Editing an antibody Fv against a Paenibacillus DUF4279 domain-containing protein

The starting design is an antibody Fv that sits across several strands and an adjoining loop of its target, a DUF4279 domain-containing protein from Paenibacillus. All structures and outcomes here are computed from a structural model, so they are plausible predictions that no measurement has confirmed.

Target sequence: MSITGNCSLNISSTNLDFDLLGKLNLTPTSVVGKGDFLTSKRKALYDVWIFEIQITNTFPLNNALESIAGHLSNVRHELSSLKSRYDVSLNCYLRSDYAQMGIDIAPEILKSIAELELGLQIHILSFGGVDS

Starting design: VH: EVKLHQSGAELVNPGASVKISCKAPGYSYINNAIEWVKQRPGHGLEWIGEIDLDDGETNYNEKFKDKATFTADTSSNTAYMQLSSLTSDDSAVYYCAKSNIQYWGQGTTVTVSS VL: DIELTQSPSSMYASLGERVTITCKASQDIRDRVNWFQQKPGKSPKTLIYHTKFLQDGVPSRFSGSGSGQDYSLIISSLEFEDMGIYYCLQYYSPTRTFGGGTKLELK

Predicted structure:
Amino acid sequence: MSITGNCSLNISSTNLDFDLLGKLNLTPTSVVGKGDFLTSKRKALYDVWIFEIQITNTFPLNNALESIAGHLSNVRHELSSLKSRYDVSLNCYLRSDYAQMGIDIAPEILKSIAELELGLQIHILSFGGVDS
Amino acid sequence: EVKLHQSGAELVNPGASVKISCKAPGYSYINNAIEWVKQRPGHGLEWIGEIDLDDGETNYNEKFKDKATFTADTSSNTAYMQLSSLTSDDSAVYYCAKSNIQYWGQGTTVTVSS
Amino acid sequence: DIELTQSPSSMYASLGERVTITCKASQDIRDRVNWFQQKPGKSPKTLIYHTKFLQDGVPSRFSGSGSGQDYSLIISSLEFEDMGIYYCLQYYSPTRTFGGGTKLELK
């Protein structure tokens, strides 16, 4: 029984230059254009560039954060430039079958995220049951 | 990376109904809609419609409005498509997809026997 | 509905050849195009999304380009494993539509 979900680097603006984001040397896992139909009722309000890593039983939260933060540390100048233009954040969507969950983020990972000057948003969906 | 898992193949009688499941990975930052696609043997791909796993809102291709019904179970992150009043024209592989049809399920073969 | 016309509907090409498959939309679709490869008995595999972004795990010999109504999938040097059927998709409209497909066979 473990925490699942994903972590992503999200870059958004009303007017993203997707070619400029190539300076991060990351291939996005998805992109959304402003005005795209997310559903028949909802349109995207922003351009969004997304690099997402899945959290699984064999690739937990710390591994996902370490992977993203490690890569970004190699492109700090390019990242800093993008942050001056665009909204840049790390987002973790976490799911647990337990009513409460505990997460552990290693100190060196917290230090890396802080040195990158990135906000970390954590979105939690926690259920009160155990299915497995 | 993103994996969609569909229920297994179905062999059904004409006039019956069938229900196909599609389990998505966890919550997505941008878009939690599941889209459904039909492919008959030797034919191209047809969009059936979509259901938003966040609120259950649906949108159907007009061609399939009387054939397909979408439901969802948000606690299990699973979308369902029910096909009703089955005929031989409904024999096809049915796919679920996510993120503007960027990620595909493995497909569910439905065979309507005579 | 937005109509997508793929060309050619089928073709033969040799190993190492450059292959171009086109997709023409009935209206401007603002780069909202995905490209898929499908092999017999398999689900579609995404090659390119949003006109030009290479899906993770797809060889770099695949690329996409285009704008407005005219879009292309390019295979720079055809390999044996590239045979199959190729489809384009538009997602500019809430009602998604696919191209009719292009069957690529090795000669």

Numbering is sequential along each chain. Antibody residues are marked heavy or light, and all others belong to the target.

Heavy Tyr27, Tyr29 and Ile30 in CDR-H1 lie on the target's strands, around Tyr93, Val32 and Ile50. The acidic CDR-H2 faces the loop from Thr39 to Arg42. The light chain covers Pro28 to Val31 and reaches Asp36 and Phe37, while CDR-H3 meets the backbone of Thr29. Each round edits the incumbent, the best design so far, and is judged against it.

Round 1 makes heavy E57D, and predicted binding is about the same. Both glutamate and aspartate at this CDR-H2 position rest against Lys41 and form a salt bridge with it. The flexible lysine can probably accommodate an acid one carbon shorter. The starting design remains the incumbent.

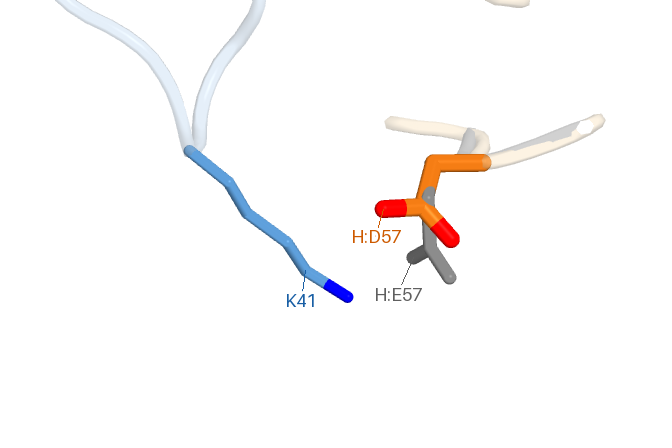
Heavy E57D beside Lys41, with the old side chain in gray, the new one in orange and the target in blue. Each close-up shows one of several predicted models, with close polar atoms joined by dashes; the description keeps to bonds found in a majority of the models.

Round 2 pairs heavy Y29F with heavy D52L and is predicted to bind worse. Heavy Phe29 keeps Tyr93 but gives up the tyrosine's contacts with Asn10 and Asn91. In CDR-H2, heavy Leu52 still touches Thr39 but cannot replace the aspartate's salt bridge to Arg42. The pose shifts: heavy Asp55 and Glu57 pair with Arg42, the bridge to Lys41 breaks, and heavy Gln102 loses its hydrogen bond to Thr29. Neither edit can be blamed alone, and both are dropped.

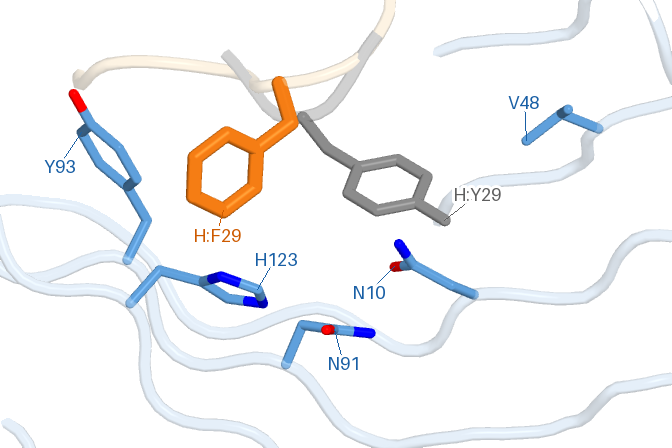
Heavy Y29F among target residues Asn10, Asn91 and Tyr93.

Round 3 tries light P94A, which is predicted to improve binding. Proline and alanine at this CDR-L3 position both lie against Phe37, so the contacts do not explain the gain. Removing the proline ring may let the loop settle more comfortably. The edit enters the incumbent.

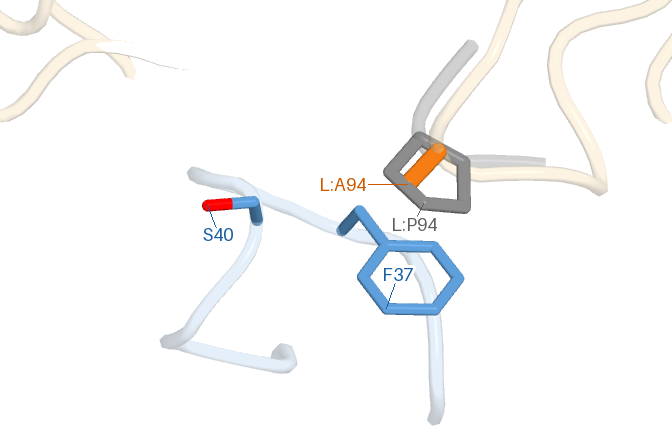
Light P94A with target residues Phe37 and Ser40.

In round 4, light R32L is expected to reduce affinity. The CDR-L1 arginine touches Gly33, hydrogen-bonds to the Lys34 backbone and forms a salt bridge with Asp36. Leucine merely leans on Asp36. Light Arg30 takes over the bond to Lys34, which suggests that much of the cost comes from leaving an acid beside a nonpolar side chain. The arginine stays.

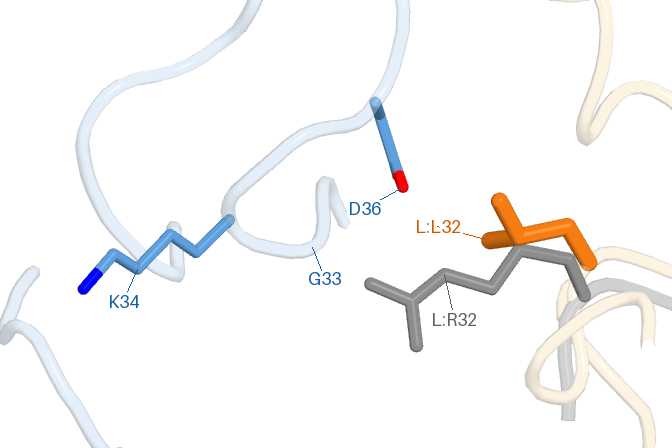
Light R32L next to target residues Gly33, Lys34 and Asp36.

Round 5 makes heavy Y103F and is predicted to impair binding. The CDR-H3 tyrosine hydrogen-bonds to the backbone of Thr29, whereas phenylalanine only grazes that residue. Since the side chains differ by just a hydroxyl, the missing bond is the likely cause. The incumbent stands.

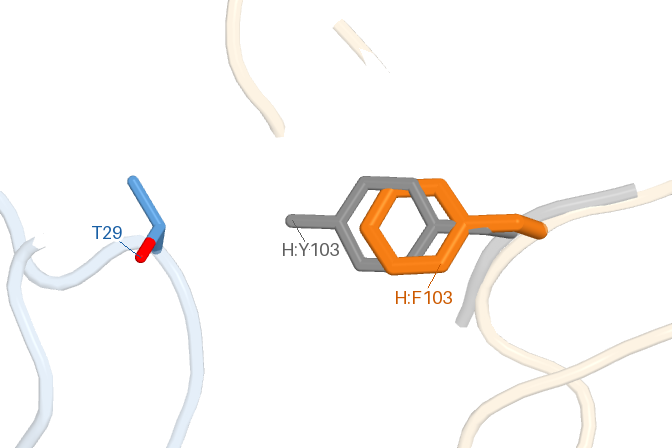
Heavy Y103F beside target Thr29.

Round 6 combines heavy I30V and N31Y, leaving expected affinity essentially unchanged. The smaller heavy Val30 only skims Val32 and Leu38, where isoleucine makes firm contact. Heavy Asn31 scarcely reaches Leu38, but tyrosine there covers both residues and hydrogen-bonds to the Val31 backbone. Gains and losses within CDR-H1 may cancel, and neither edit is kept.

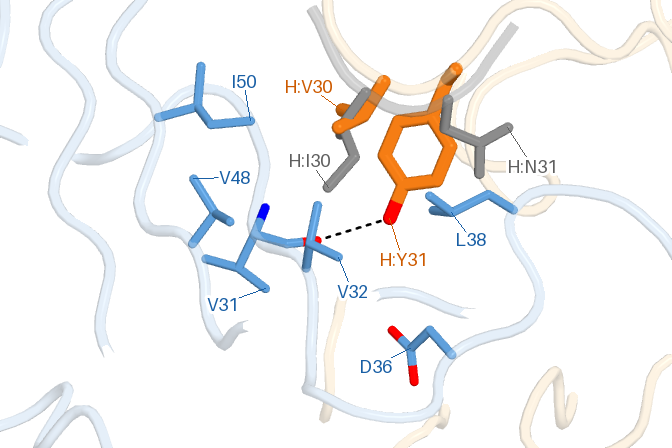
Heavy I30V and N31Y near target residues Val31, Val32, Leu38 and Ile50.

With heavy Y29F and N31D, round 7 is predicted to bind about as well as the incumbent. Heavy Phe29 stays on Tyr93 and trades Asn10 and Asn91 for His123. Heavy Asp31, like the asparagine, only brushes Leu38, and heavy Ile30 slips off Val32 and Leu38. The hydroxyl of heavy Tyr29 appears dispensable, but the pair is not carried forward.

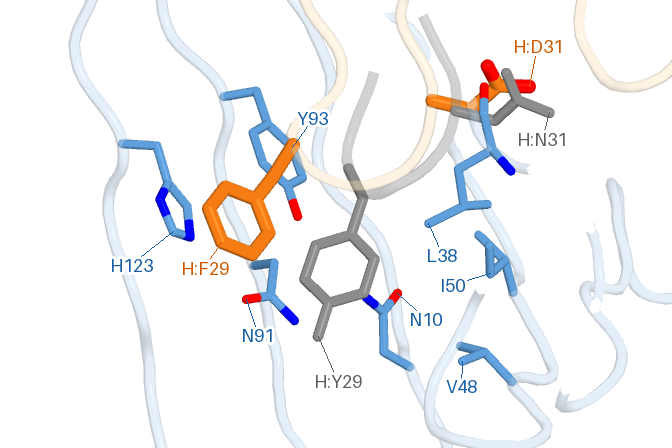
Heavy Y29F and N31D with target residues including Leu38, Tyr93 and His123.

Round 8 brings heavy N31H and S99N, which together are expected to enhance affinity. Heavy His31 turns a marginal contact with Leu38 into a solid one and hydrogen-bonds to the Phe37 backbone. In CDR-H3, heavy Asn99 just reaches Ser30, where serine has no lasting contact. Heavy Tyr29 loses Asn10 and Asn91, and heavy Ile30 loses Leu38. A ring that can also hydrogen-bond plausibly suits this target loop, though the histidine's share is not isolated. Both edits join the incumbent.

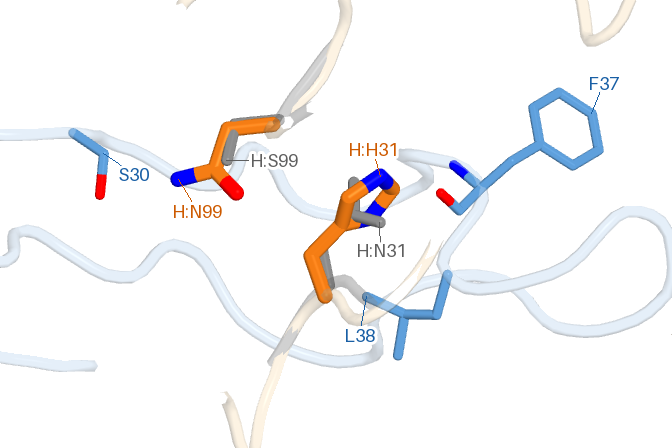
Heavy N31H and S99N with target residues Ser30, Phe37 and Leu38.

Round 9 tests heavy N99V with light Y49V, and the design is predicted to bind worse. Heavy Val99 sits more firmly against Ser30 than asparagine does. However, light Tyr49, a framework residue, hydrogen-bonds to the Pro28 backbone and spans Ser30 and Val31, and valine keeps none of this. The lost reach probably outweighs any gain. Both edits are set aside.

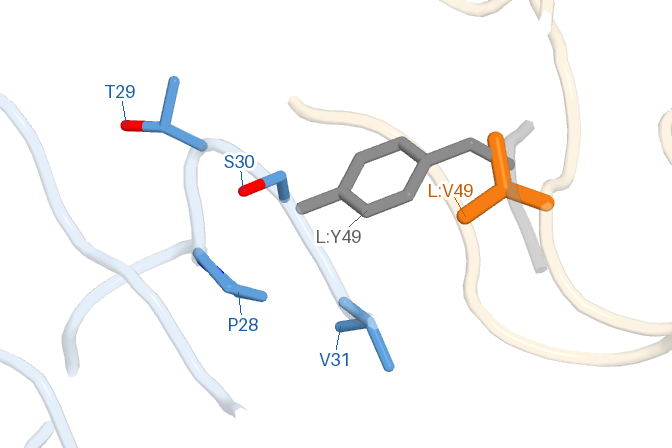
Light Y49V alongside the target stretch from Pro28 to Val31.

In round 10, heavy Y29F and I30Y are predicted to improve binding. Heavy Phe29 holds Tyr93 as the tyrosine does. Heavy Tyr30 keeps the isoleucine's contacts with Val32 and Ile50 and adds Val48, so its broad ring seems to cover this hydrophobic patch more fully. That is the likelier source of the gain, although neither edit is tested alone. The incumbent takes both.

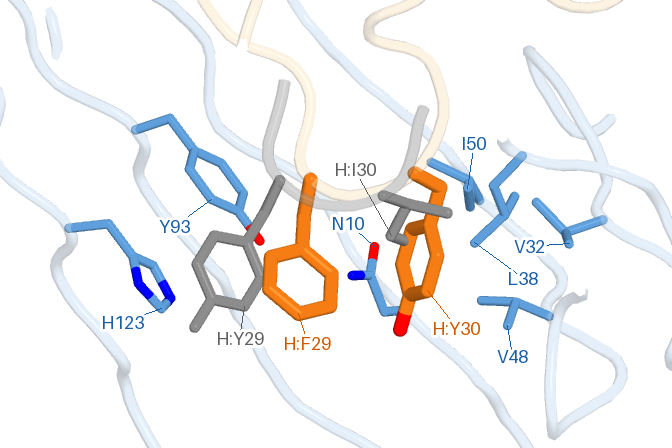
Heavy I30Y and Y29F with target residues including Val32, Val48, Ile50 and Tyr93.

Round 11 introduces heavy S28T and D52L and is expected to reduce affinity. In CDR-H1, heavy Thr28 faintly touches Asn6 and Glu52, where serine has no stable partner. Heavy Leu52 meets Thr39 as the aspartate does, but nearby heavy Glu57 exchanges its Lys41 salt bridge for a hydrogen bond to Ser40. Leucine may be a poor match for this polar, basic loop. Neither edit is retained.

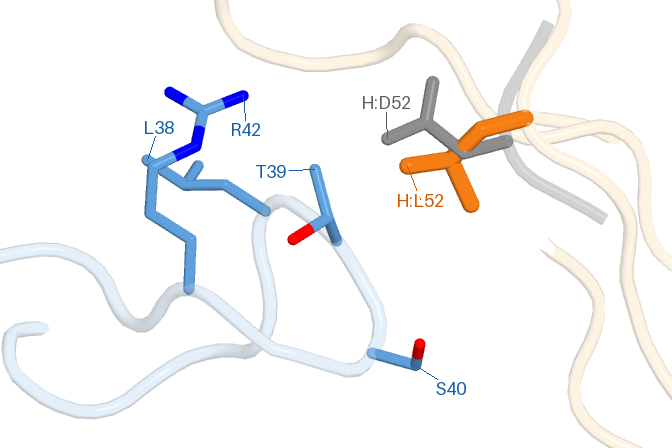
Heavy D52L facing target residues Leu38, Thr39, Ser40 and Arg42.

Round 12 makes heavy L53I, with no appreciable change in predicted binding. Neither isomer engages the target steadily from this CDR-H2 position. New contacts elsewhere, heavy Tyr27 with His123 and heavy Glu57 with Ser40, bring no evident benefit. The leucine stays.

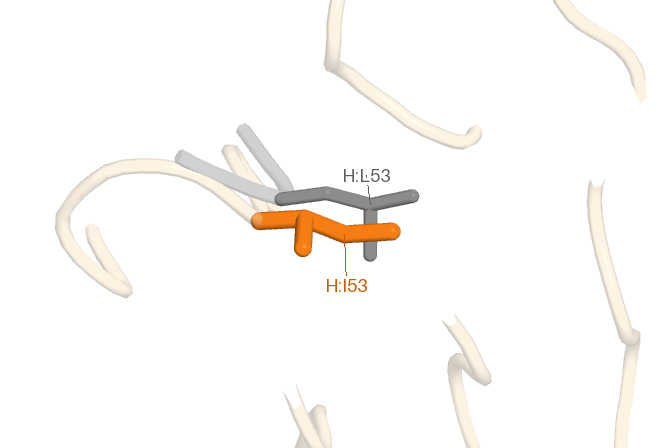
Heavy L53I, with no target residue near enough to be drawn.

Round 13 applies heavy E57D to the present incumbent, and expected affinity holds level. This time the aspartate touches Lys41 without the glutamate's salt bridge, which suggests that the bridge alone contributes little. The glutamate is kept.

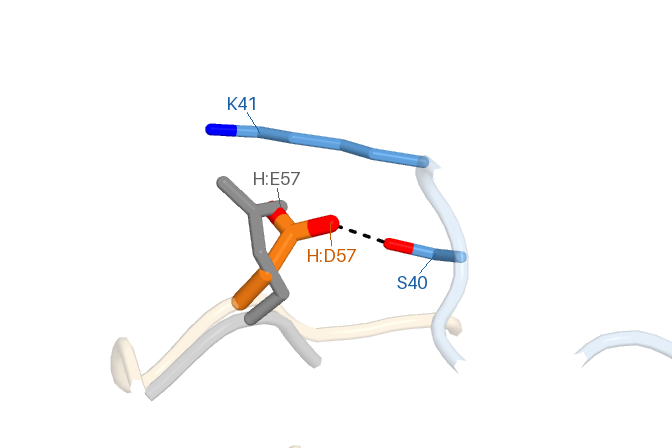
Heavy E57D near target residues Ser40 and Lys41.

Round 14 joins heavy F29W to light Q55F and is predicted to bind far worse. Heavy Trp29 lies on Tyr93 as phenylalanine does, and light position 55, in CDR-L2, has no persistent target contact before or after. The direct contacts therefore do not explain the drop. Heavy Gln102 does lose its hydrogen bond to the Thr29 backbone, hinting at an indirect disturbance of CDR-H3. Both edits are discarded.

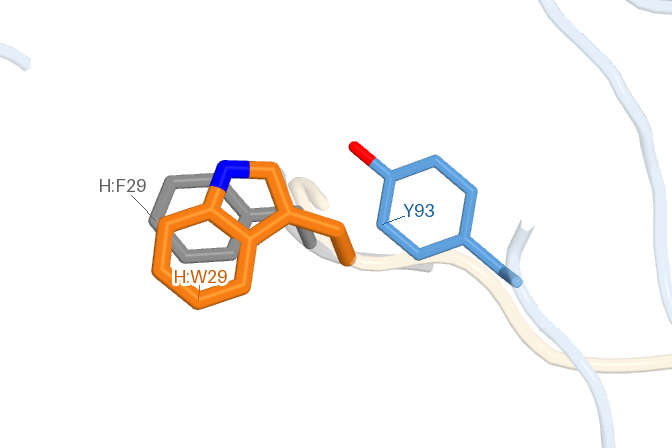
Heavy F29W beside target Tyr93.

Round 15 pairs heavy F29W with heavy E57D, and predicted binding hardly moves. Heavy Trp29 again keeps Tyr93, while heavy Asp57 preserves the Lys41 salt bridge and adds a hydrogen bond to Ser40. Tryptophan thus seems tolerable, which points to light Q55F, or its combination with the tryptophan, as the trouble in round 14. The incumbent is unchanged.

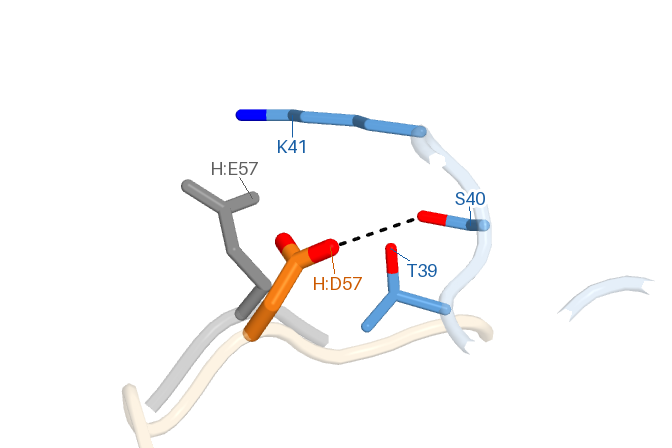
Heavy E57D with target residues Thr39, Ser40 and Lys41.

In round 16, heavy D52L and Q102L are predicted to impair binding severely. Heavy Leu102 rests on Ser30 but cannot make the glutamine's hydrogen bond to the Thr29 backbone. Heavy Leu52 keeps Thr39, and heavy Glu57 again loses its bridge to Lys41. A new hydrogen bond from heavy His31 to Ser30 does not compensate. Both losses of polarity may contribute, and neither edit is adopted.

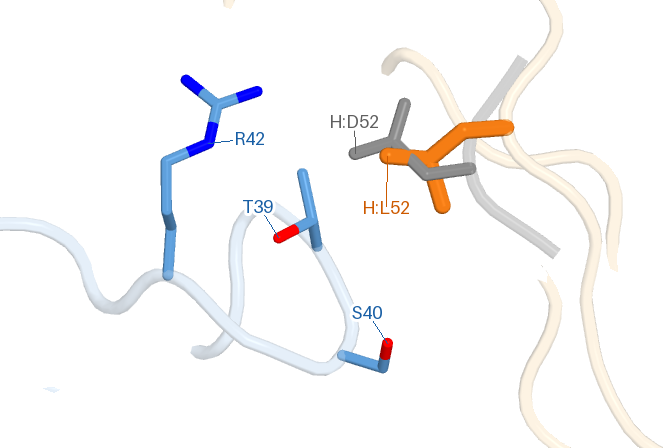
Heavy D52L beside target residues Thr39, Ser40 and Arg42.

The best design overall is the incumbent from round 10, carrying heavy Y29F, I30Y, N31H and S99N with light P94A. It is predicted to bind far better than the start, with moderate confidence in the modelled interface.

Final design: VH: EVKLHQSGAELVNPGASVKISCKAPGYSFYHNAIEWVKQRPGHGLEWIGEIDLDDGETNYNEKFKDKATFTADTSSNTAYMQLSSLTSDDSAVYYCAKNNIQYWGQGTTVTVSS VL: DIELTQSPSSMYASLGERVTITCKASQDIRDRVNWFQQKPGKSPKTLIYHTKFLQDGVPSRFSGSGSGQDYSLIISSLEFEDMGIYYCLQYYSATRTFGGGTKLELK

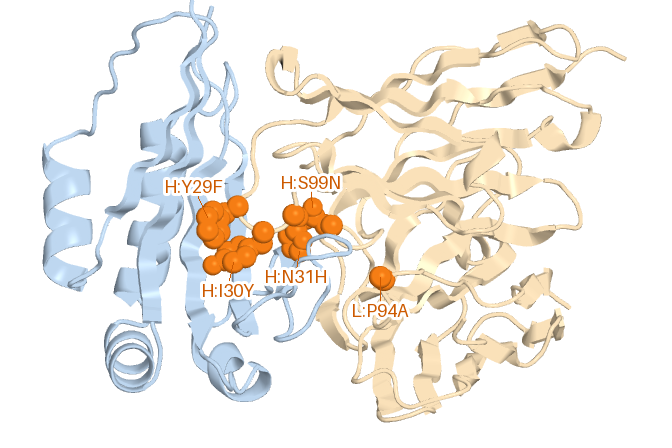
The whole final complex, with the target in pale blue, the antibody in pale orange and side chains that differ from the start as orange spheres.

On the target's strands, the predictions favor aromatic side chains: tyrosine at heavy 30 over Val32, Val48 and Ile50, and a ring at heavy 29 against Tyr93, where the kind of ring seems to matter less. They prefer alanine to proline at light 94, beside Phe37. They also favor heavy His31 and Asn99 as a pair, although neither holds a steady target contact in the final model.

Around that patch, the predictions favor side chains that hydrogen-bond to the target's backbone: heavy Gln102 and Tyr103 to Thr29, light Tyr49 to Pro28, and light Arg32 to Lys34, with its charge paired to Asp36. They argue against nonpolar replacements at these positions, most directly at heavy 103 and light 32, which are tested singly. Facing the basic loop, they favor keeping aspartate at heavy 52 and accept either acid at heavy 57. Leucine at heavy 52 and phenylalanine at light 55 appear only in designs predicted to bind worse, so both look best avoided, though neither is tested alone.